The target is the transcriptional coactivator p15 (PC4) C-terminal domain-containing protein from Ermolyevavirinae.

Target sequence: MRENDSFEGHEELIEEIVYENFEKGEQIRLTVTEFRDNYYLGLRKWVIDAEDDWCPTYQGFSFPYNLATTSKLFSALTKILSKAEVLHEVLDNLNYQKPGQ

Starting binder sequence: SRPRDFRRLTIRMQSALHRIYRQVARRRFGGERARRYLEGWREFVRREYARYAPSDEEVLERLLAILE

Co-folded model of the target and the binder:
């Protein structure tokens, strides 16, 4: 598979775990990286290997980070939320689950 | 358990995007410029939630509290 996010050589500035399944050893991480004075927003699946170390997989991508792309992504997510009737429950879970490994 | 409820993932992604926006703005600009960018972002988020959230002020205020 071709590497479509080119994380080799990129400096990772920020990393946030947005999904975890500890039973399957899977995470999805949202990142910001820098390459040649440009910032990139990335979304990538991570898995636990046989030595209990988290390793990135080829399931992911990145794209330019700027106010327009960030704003449009936020808006799209808000539209998805507007169709969800359980928003209180989701907010309570966010307050309970701090970012972690 | 499967994440059939993408609503929870959606909120977590928005929270992560907000934190990322804060960190990048502070790293890239610093000082007063970073503060102005963060104020603009907060106002944008408030408008998006008010536009699409139900007319439940408690829900709106809880969403805005994520902004810090």

Every structure and every verdict on binding here comes from computation, not from experiment.

## Step 1: Q14V

What happens when Q14, in the binder's first helix, becomes valine?

Prediction: Q14V is predicted to impair binding. The glutamine lies against target F74 and L77 and forms hydrogen bonds with T78 and the backbone of F74. With valine, the binder cannot be placed reliably on the target. The likely cost is the amide, since a valine side chain cannot form hydrogen bonds. The starting sequence remains the working design.

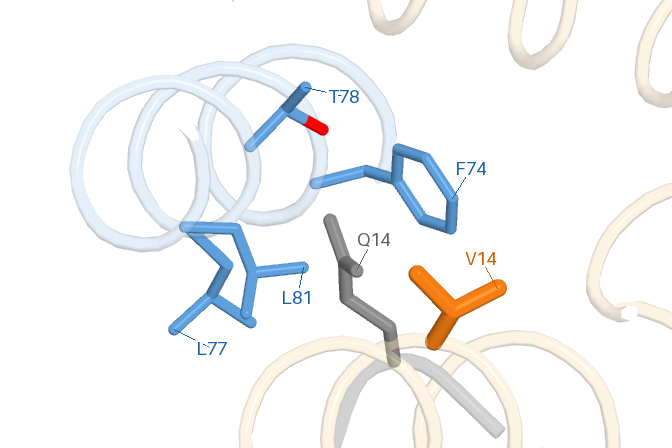
Q14V laid onto the earlier design's pose, with the old side chain gray, the new one orange, and target F74, L77, T78 and L81 blue. These views use one predicted model apiece and draw its polar contacts as dashes; some don't hold up in repeat predictions, and the text doesn't count them.

## Step 2: Q14L

How does leucine, closer to glutamine in size, fare at the same position?

Prediction: Q14L is also predicted to impair binding, and Q14 stays. No trustworthy model of the complex emerges. Leucine could in principle cover target F74 and L77, but it cannot hydrogen-bond to T78, which suggests that nonpolar bulk is no substitute for the amide.

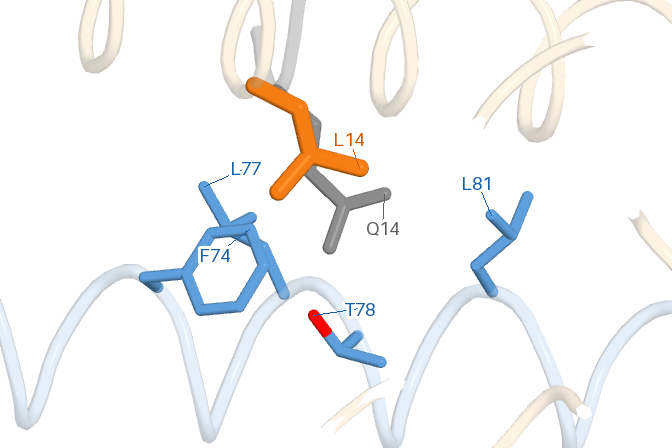
Q14L beside target F74, L77, T78 and L81.

## Step 3: L17D

What if binder L17, a turn further along the helix, becomes aspartate?

Prediction: This mutation is predicted to impair binding and is dropped. Leucine rests on target L73 and F74, whereas the aspartate variant has no dependable placement. A charge is probably costly on this hydrophobic patch, where it would have to shed its surrounding water.

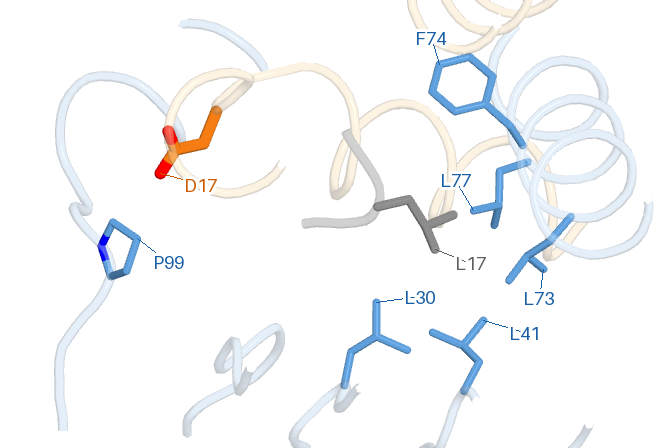
L17D laid onto the earlier design's pose, with target L30, L41, L73, F74 and L77.

## Step 4: Y49H

In the binder's second helix, what does replacing Y49 with histidine do?

Prediction: Y49H is predicted to leave binding about the same. Tyrosine contacts target F74 and T78, while the smaller histidine only grazes T78. The binder shifts, however, bringing its R12 against target V18 and its H18 and E48 against target F74. These gains may offset the local loss. The working design keeps Y49.

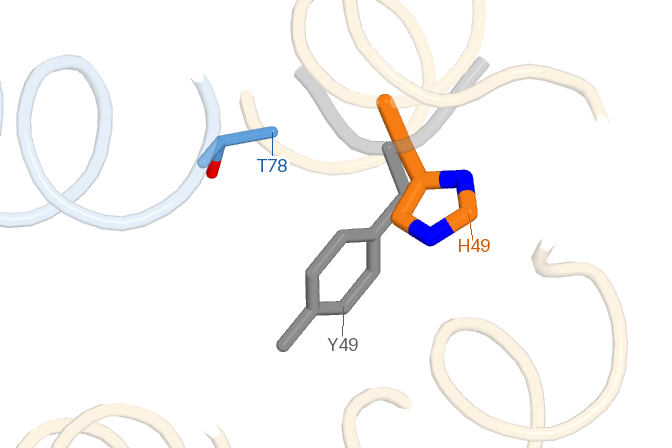
Y49H near target T78, with the old binder laid onto the new pose.

## Step 5: M13W

What follows if M13, in the binder's first helix, gives way to tryptophan?

Prediction: Little change in binding is expected, so M13W is not adopted. Methionine touches target L77, and tryptophan reaches V18 and L43 as well. As the binder moves, its P3, H18 and Y49 meet target H88, F74 and L81 respectively, and its Y21 leaves target L67. There seems to be room for a large ring, but the wider contact brings no clear benefit.

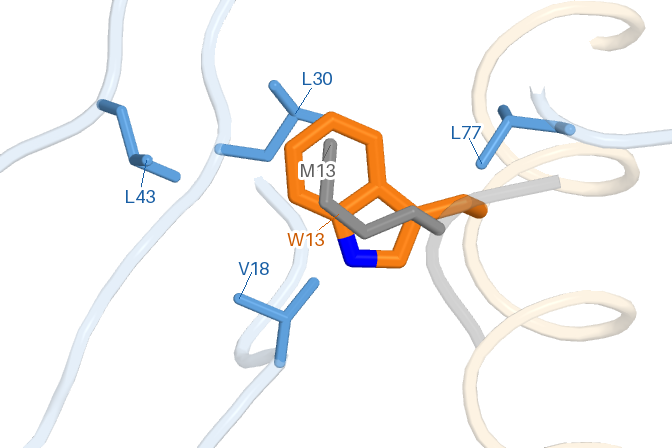
M13W among target V18, L30, L43 and L77.

## Step 6: A16V

Does it matter if binder A16 grows into a valine?

Prediction: With A16V, computed binding stays roughly level. Alanine sits against E16 on a target strand, and valine keeps that contact while adding L30. The binder again shifts, so that its R12 meets target V18 and its H18 and E48 meet target F74. The extra bulk appears to be merely tolerated, and A16 is retained.

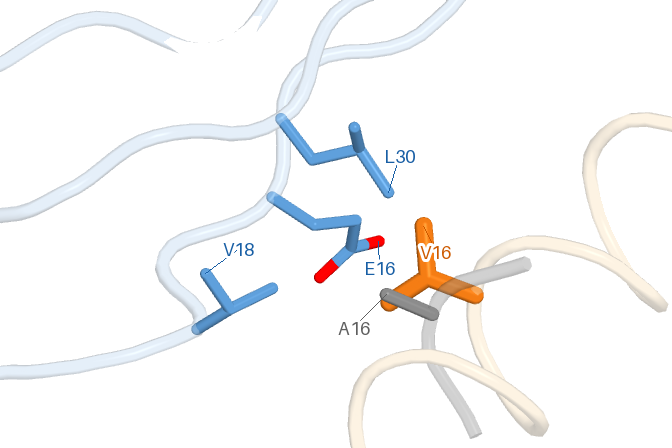
A16V with target E16, V18 and L30.

## Step 7: W41S

What is the effect of serine in place of W41, in the binder's second helix?

Prediction: W41S is predicted to impair binding. The tryptophan spreads across T70, S71 and F74 on a target helix, and without it the binder's position is uncertain. Serine is presumably too small to cover that surface. The working design keeps its tryptophan.

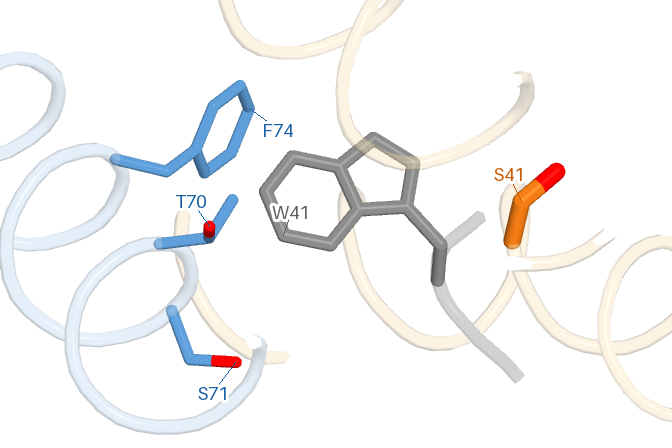
W41S next to target T70, S71 and F74.

## Step 8: V24L

How does the design respond when V24, late in the binder's first helix, becomes leucine?

Prediction: Binding is predicted to be essentially unchanged. Valine contacts target Y39, whereas the longer leucine meets I14, V32 and Y65 instead. This looks like an even trade between hydrophobic contacts, and V24L is not carried forward.

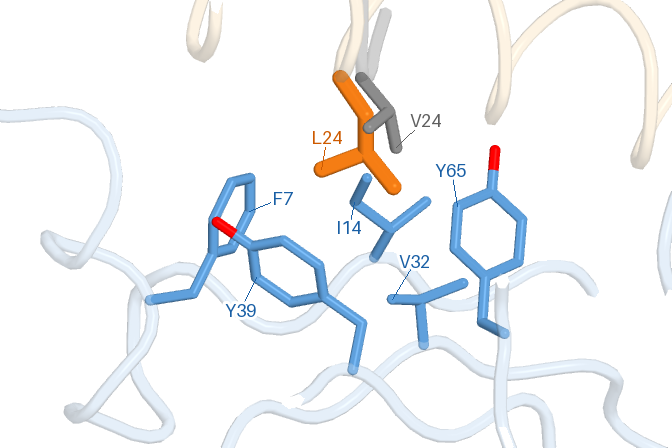
V24L with target I14, V32, Y39 and Y65.

## Step 9: I20R

What if binder I20, in the same helix, is exchanged for arginine?

Prediction: I20R is predicted to impair binding severely. Isoleucine nestles against I14 and V32 on the target's strands, and the arginine variant yields no credible bound arrangement. A long, charged side chain is probably hard to accommodate on this nonpolar surface. I20 stays.

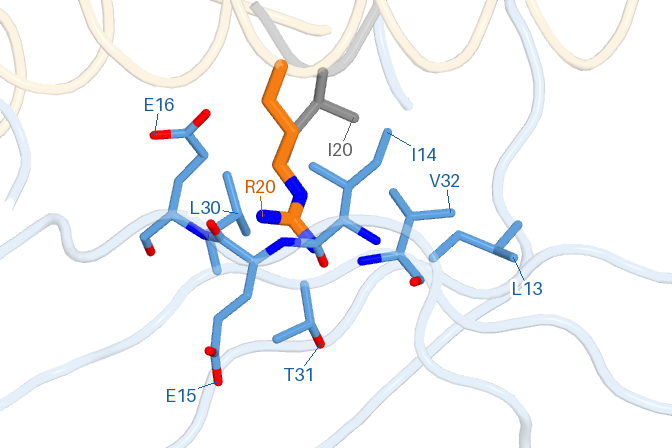
I20R laid onto the earlier design's pose, with target I14, E16, L30, T31 and V32.

## Step 10: Y21I

Next door, what comes of changing binder Y21 to isoleucine?

Prediction: Y21I is predicted to improve binding greatly, and it enters the working design. Tyrosine leans on target L67 and T70, while isoleucine only brushes Y65 and T70, so the contacts do not explain the gain. One possibility is that the bulky ring keeps the rest of the helix from settling against the target.

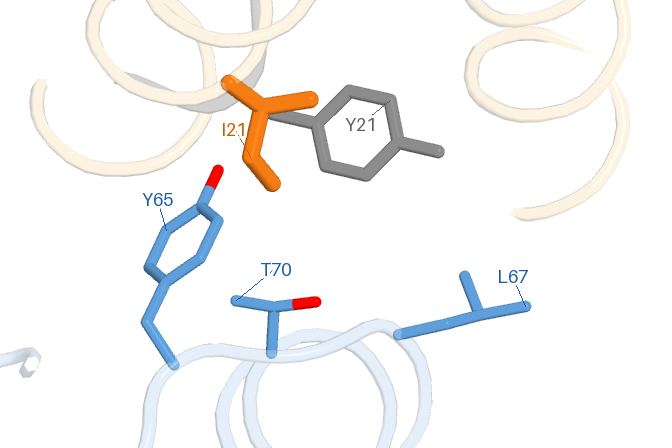
Y21I beside target Y65, L67 and T70.

## Step 11: Q14Y

With I21 in place, how does the binder take a tyrosine at position 14?

Prediction: Q14Y is predicted to impair binding sharply and is discarded. Glutamine fits against target F74 and L77, with hydrogen bonds to T78 and the F74 backbone. The tyrosine complex is too uncertain for its contacts to be read. Tyrosine does have a hydroxyl, but at the far end of a rigid ring. Together with valine and leucine, it suggests that this site needs both a polar group and a suitable shape.

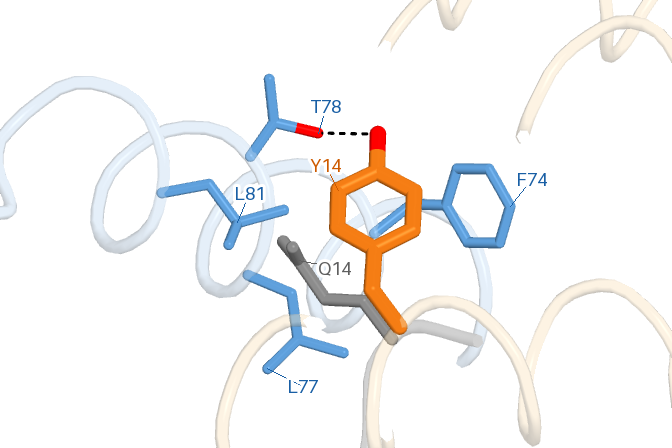
Q14Y among target F74, L77, T78 and L81.

## Step 12: Y49F

What happens when binder Y49 becomes phenylalanine, the same ring without the hydroxyl?

Prediction: The mutation is predicted to improve binding. Phenylalanine keeps the contacts with target F74 and T78 and adds L81. A fully nonpolar ring plausibly suits this patch better than either tyrosine or histidine. Binder Q14 loses its hydrogen bond to the backbone of target F74, so that particular bond appears dispensable. The working design now carries Y21I and Y49F.

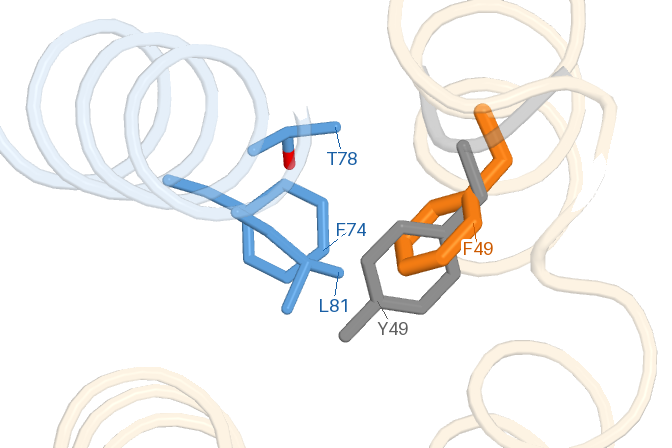
Y49F with target F74, T78 and L81.

## Step 13: M13F

What does phenylalanine do in place of binder M13?

Prediction: M13F makes no appreciable difference to modelled binding. In the current working design, methionine already reaches target V18, L43 and L77. Phenylalanine keeps L43 and L77 and swaps V18 for L30. As with tryptophan, the site seems to accept a large hydrophobic side chain without preferring a ring. Methionine remains.

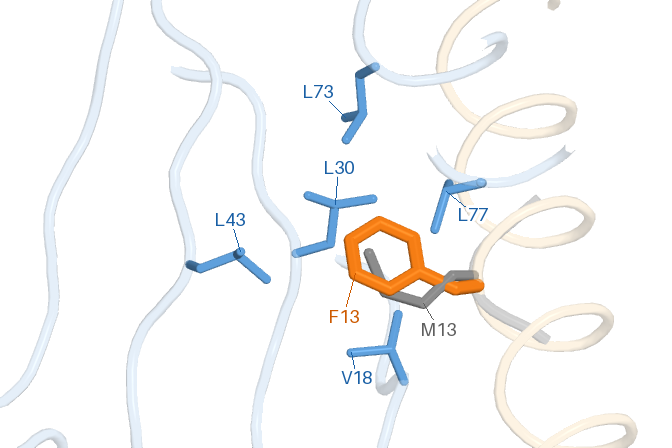
M13F near target V18, L30, L43, L73 and L77.

## Step 14: I20V

How does shortening binder I20 to valine play out?

Prediction: Binding is expected to hold about steady. Isoleucine now touches target I14, E16, L30, T31, V32 and Y65, of which valine retains only L30 and V32. Set beside the arginine result, this suggests that compact, nonpolar character matters more here than the full spread of contacts. The working design keeps I20.

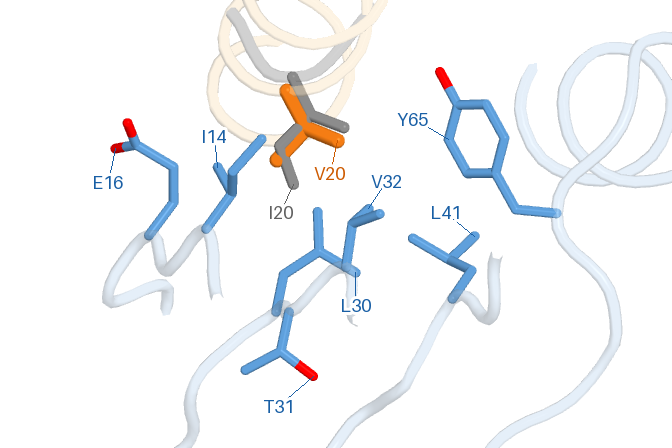
I20V with target I14, E16, L30, T31, V32 and Y65.

## Step 15: Y52W

What if Y52, in the binder's second helix, is enlarged to tryptophan?

Prediction: Y52W is predicted to leave binding much as it is, and it is set aside. Both rings lie along target T78 and K79, and both variants have a backbone hydrogen bond with target S82. The larger ring finds no new partner, which may be why it adds nothing.

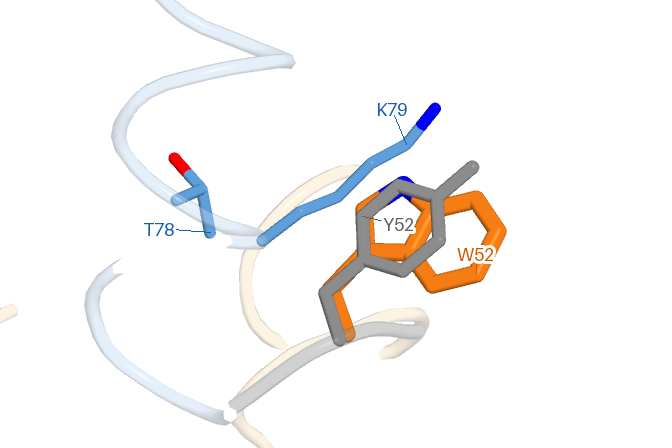
Y52W alongside target T78 and K79.

## Step 16: P3N

At the start of the binder's first helix, what results from turning P3 into asparagine?

Prediction: The computed effect on binding is negligible. Proline skims target L87 and H88, and asparagine makes fuller contact with H88. The position probably lies too near the edge of the interface for this to count, and P3N is not kept.

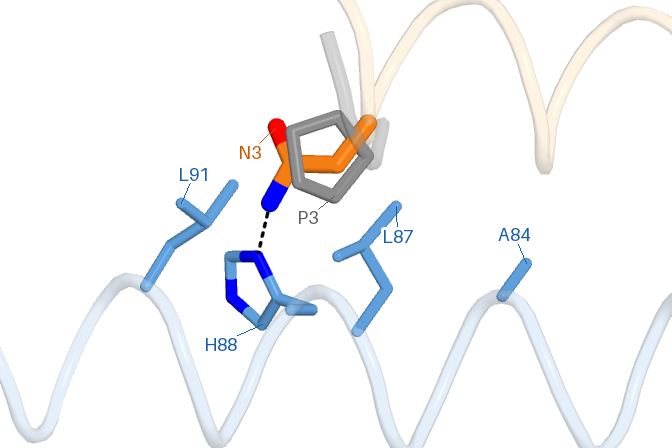
P3N near target A84, L87, H88 and L91.

## The resulting design

The best design overall carries Y21I and Y49F, which together are predicted to improve binding greatly over the start. Its interface is modelled with confidence.

Final binder sequence: SRPRDFRRLTIRMQSALHRIIRQVARRRFGGERARRYLEGWREFVRREFARYAPSDEEVLERLLAILE

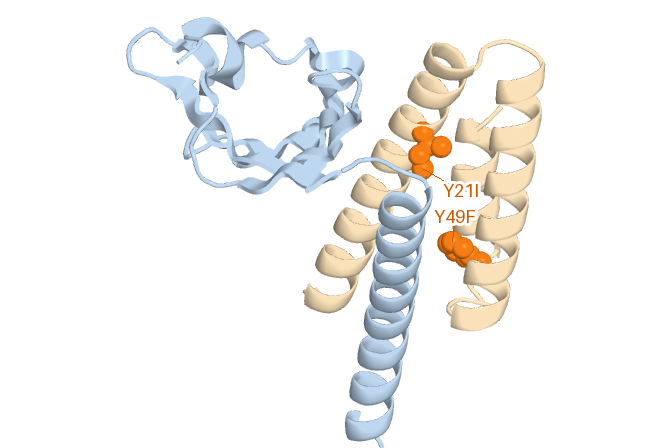
The whole final complex, with the target pale blue, the binder pale orange, and the side chains changed by Y21I and Y49F as orange spheres.

## What this target wants from a binder

The predictions favor hydrophobic cover for the target helix around F74, L77 and L81. On the binder, that means leucine at 17, a broad ring such as tryptophan at 41, and phenylalanine in preference to tyrosine or histidine at 49. Amid these, they favor glutamine at 14, hydrogen-bonded to target T78.

Toward the target's strands, binder position 20 does well with a branched, nonpolar side chain, either isoleucine or valine. At neighboring position 21, isoleucine is strongly favored over tyrosine despite making little contact. Binder positions 13, 16, 24 and 52 accept larger hydrophobic side chains with no clear predicted gain, and position 3 takes proline or asparagine alike.

The changes to avoid, by these predictions, are aspartate at 17, arginine at 20, serine at 41, and valine, leucine or tyrosine at 14. Matching each side chain to the local chemistry and space appears to matter more than simply adding contacts.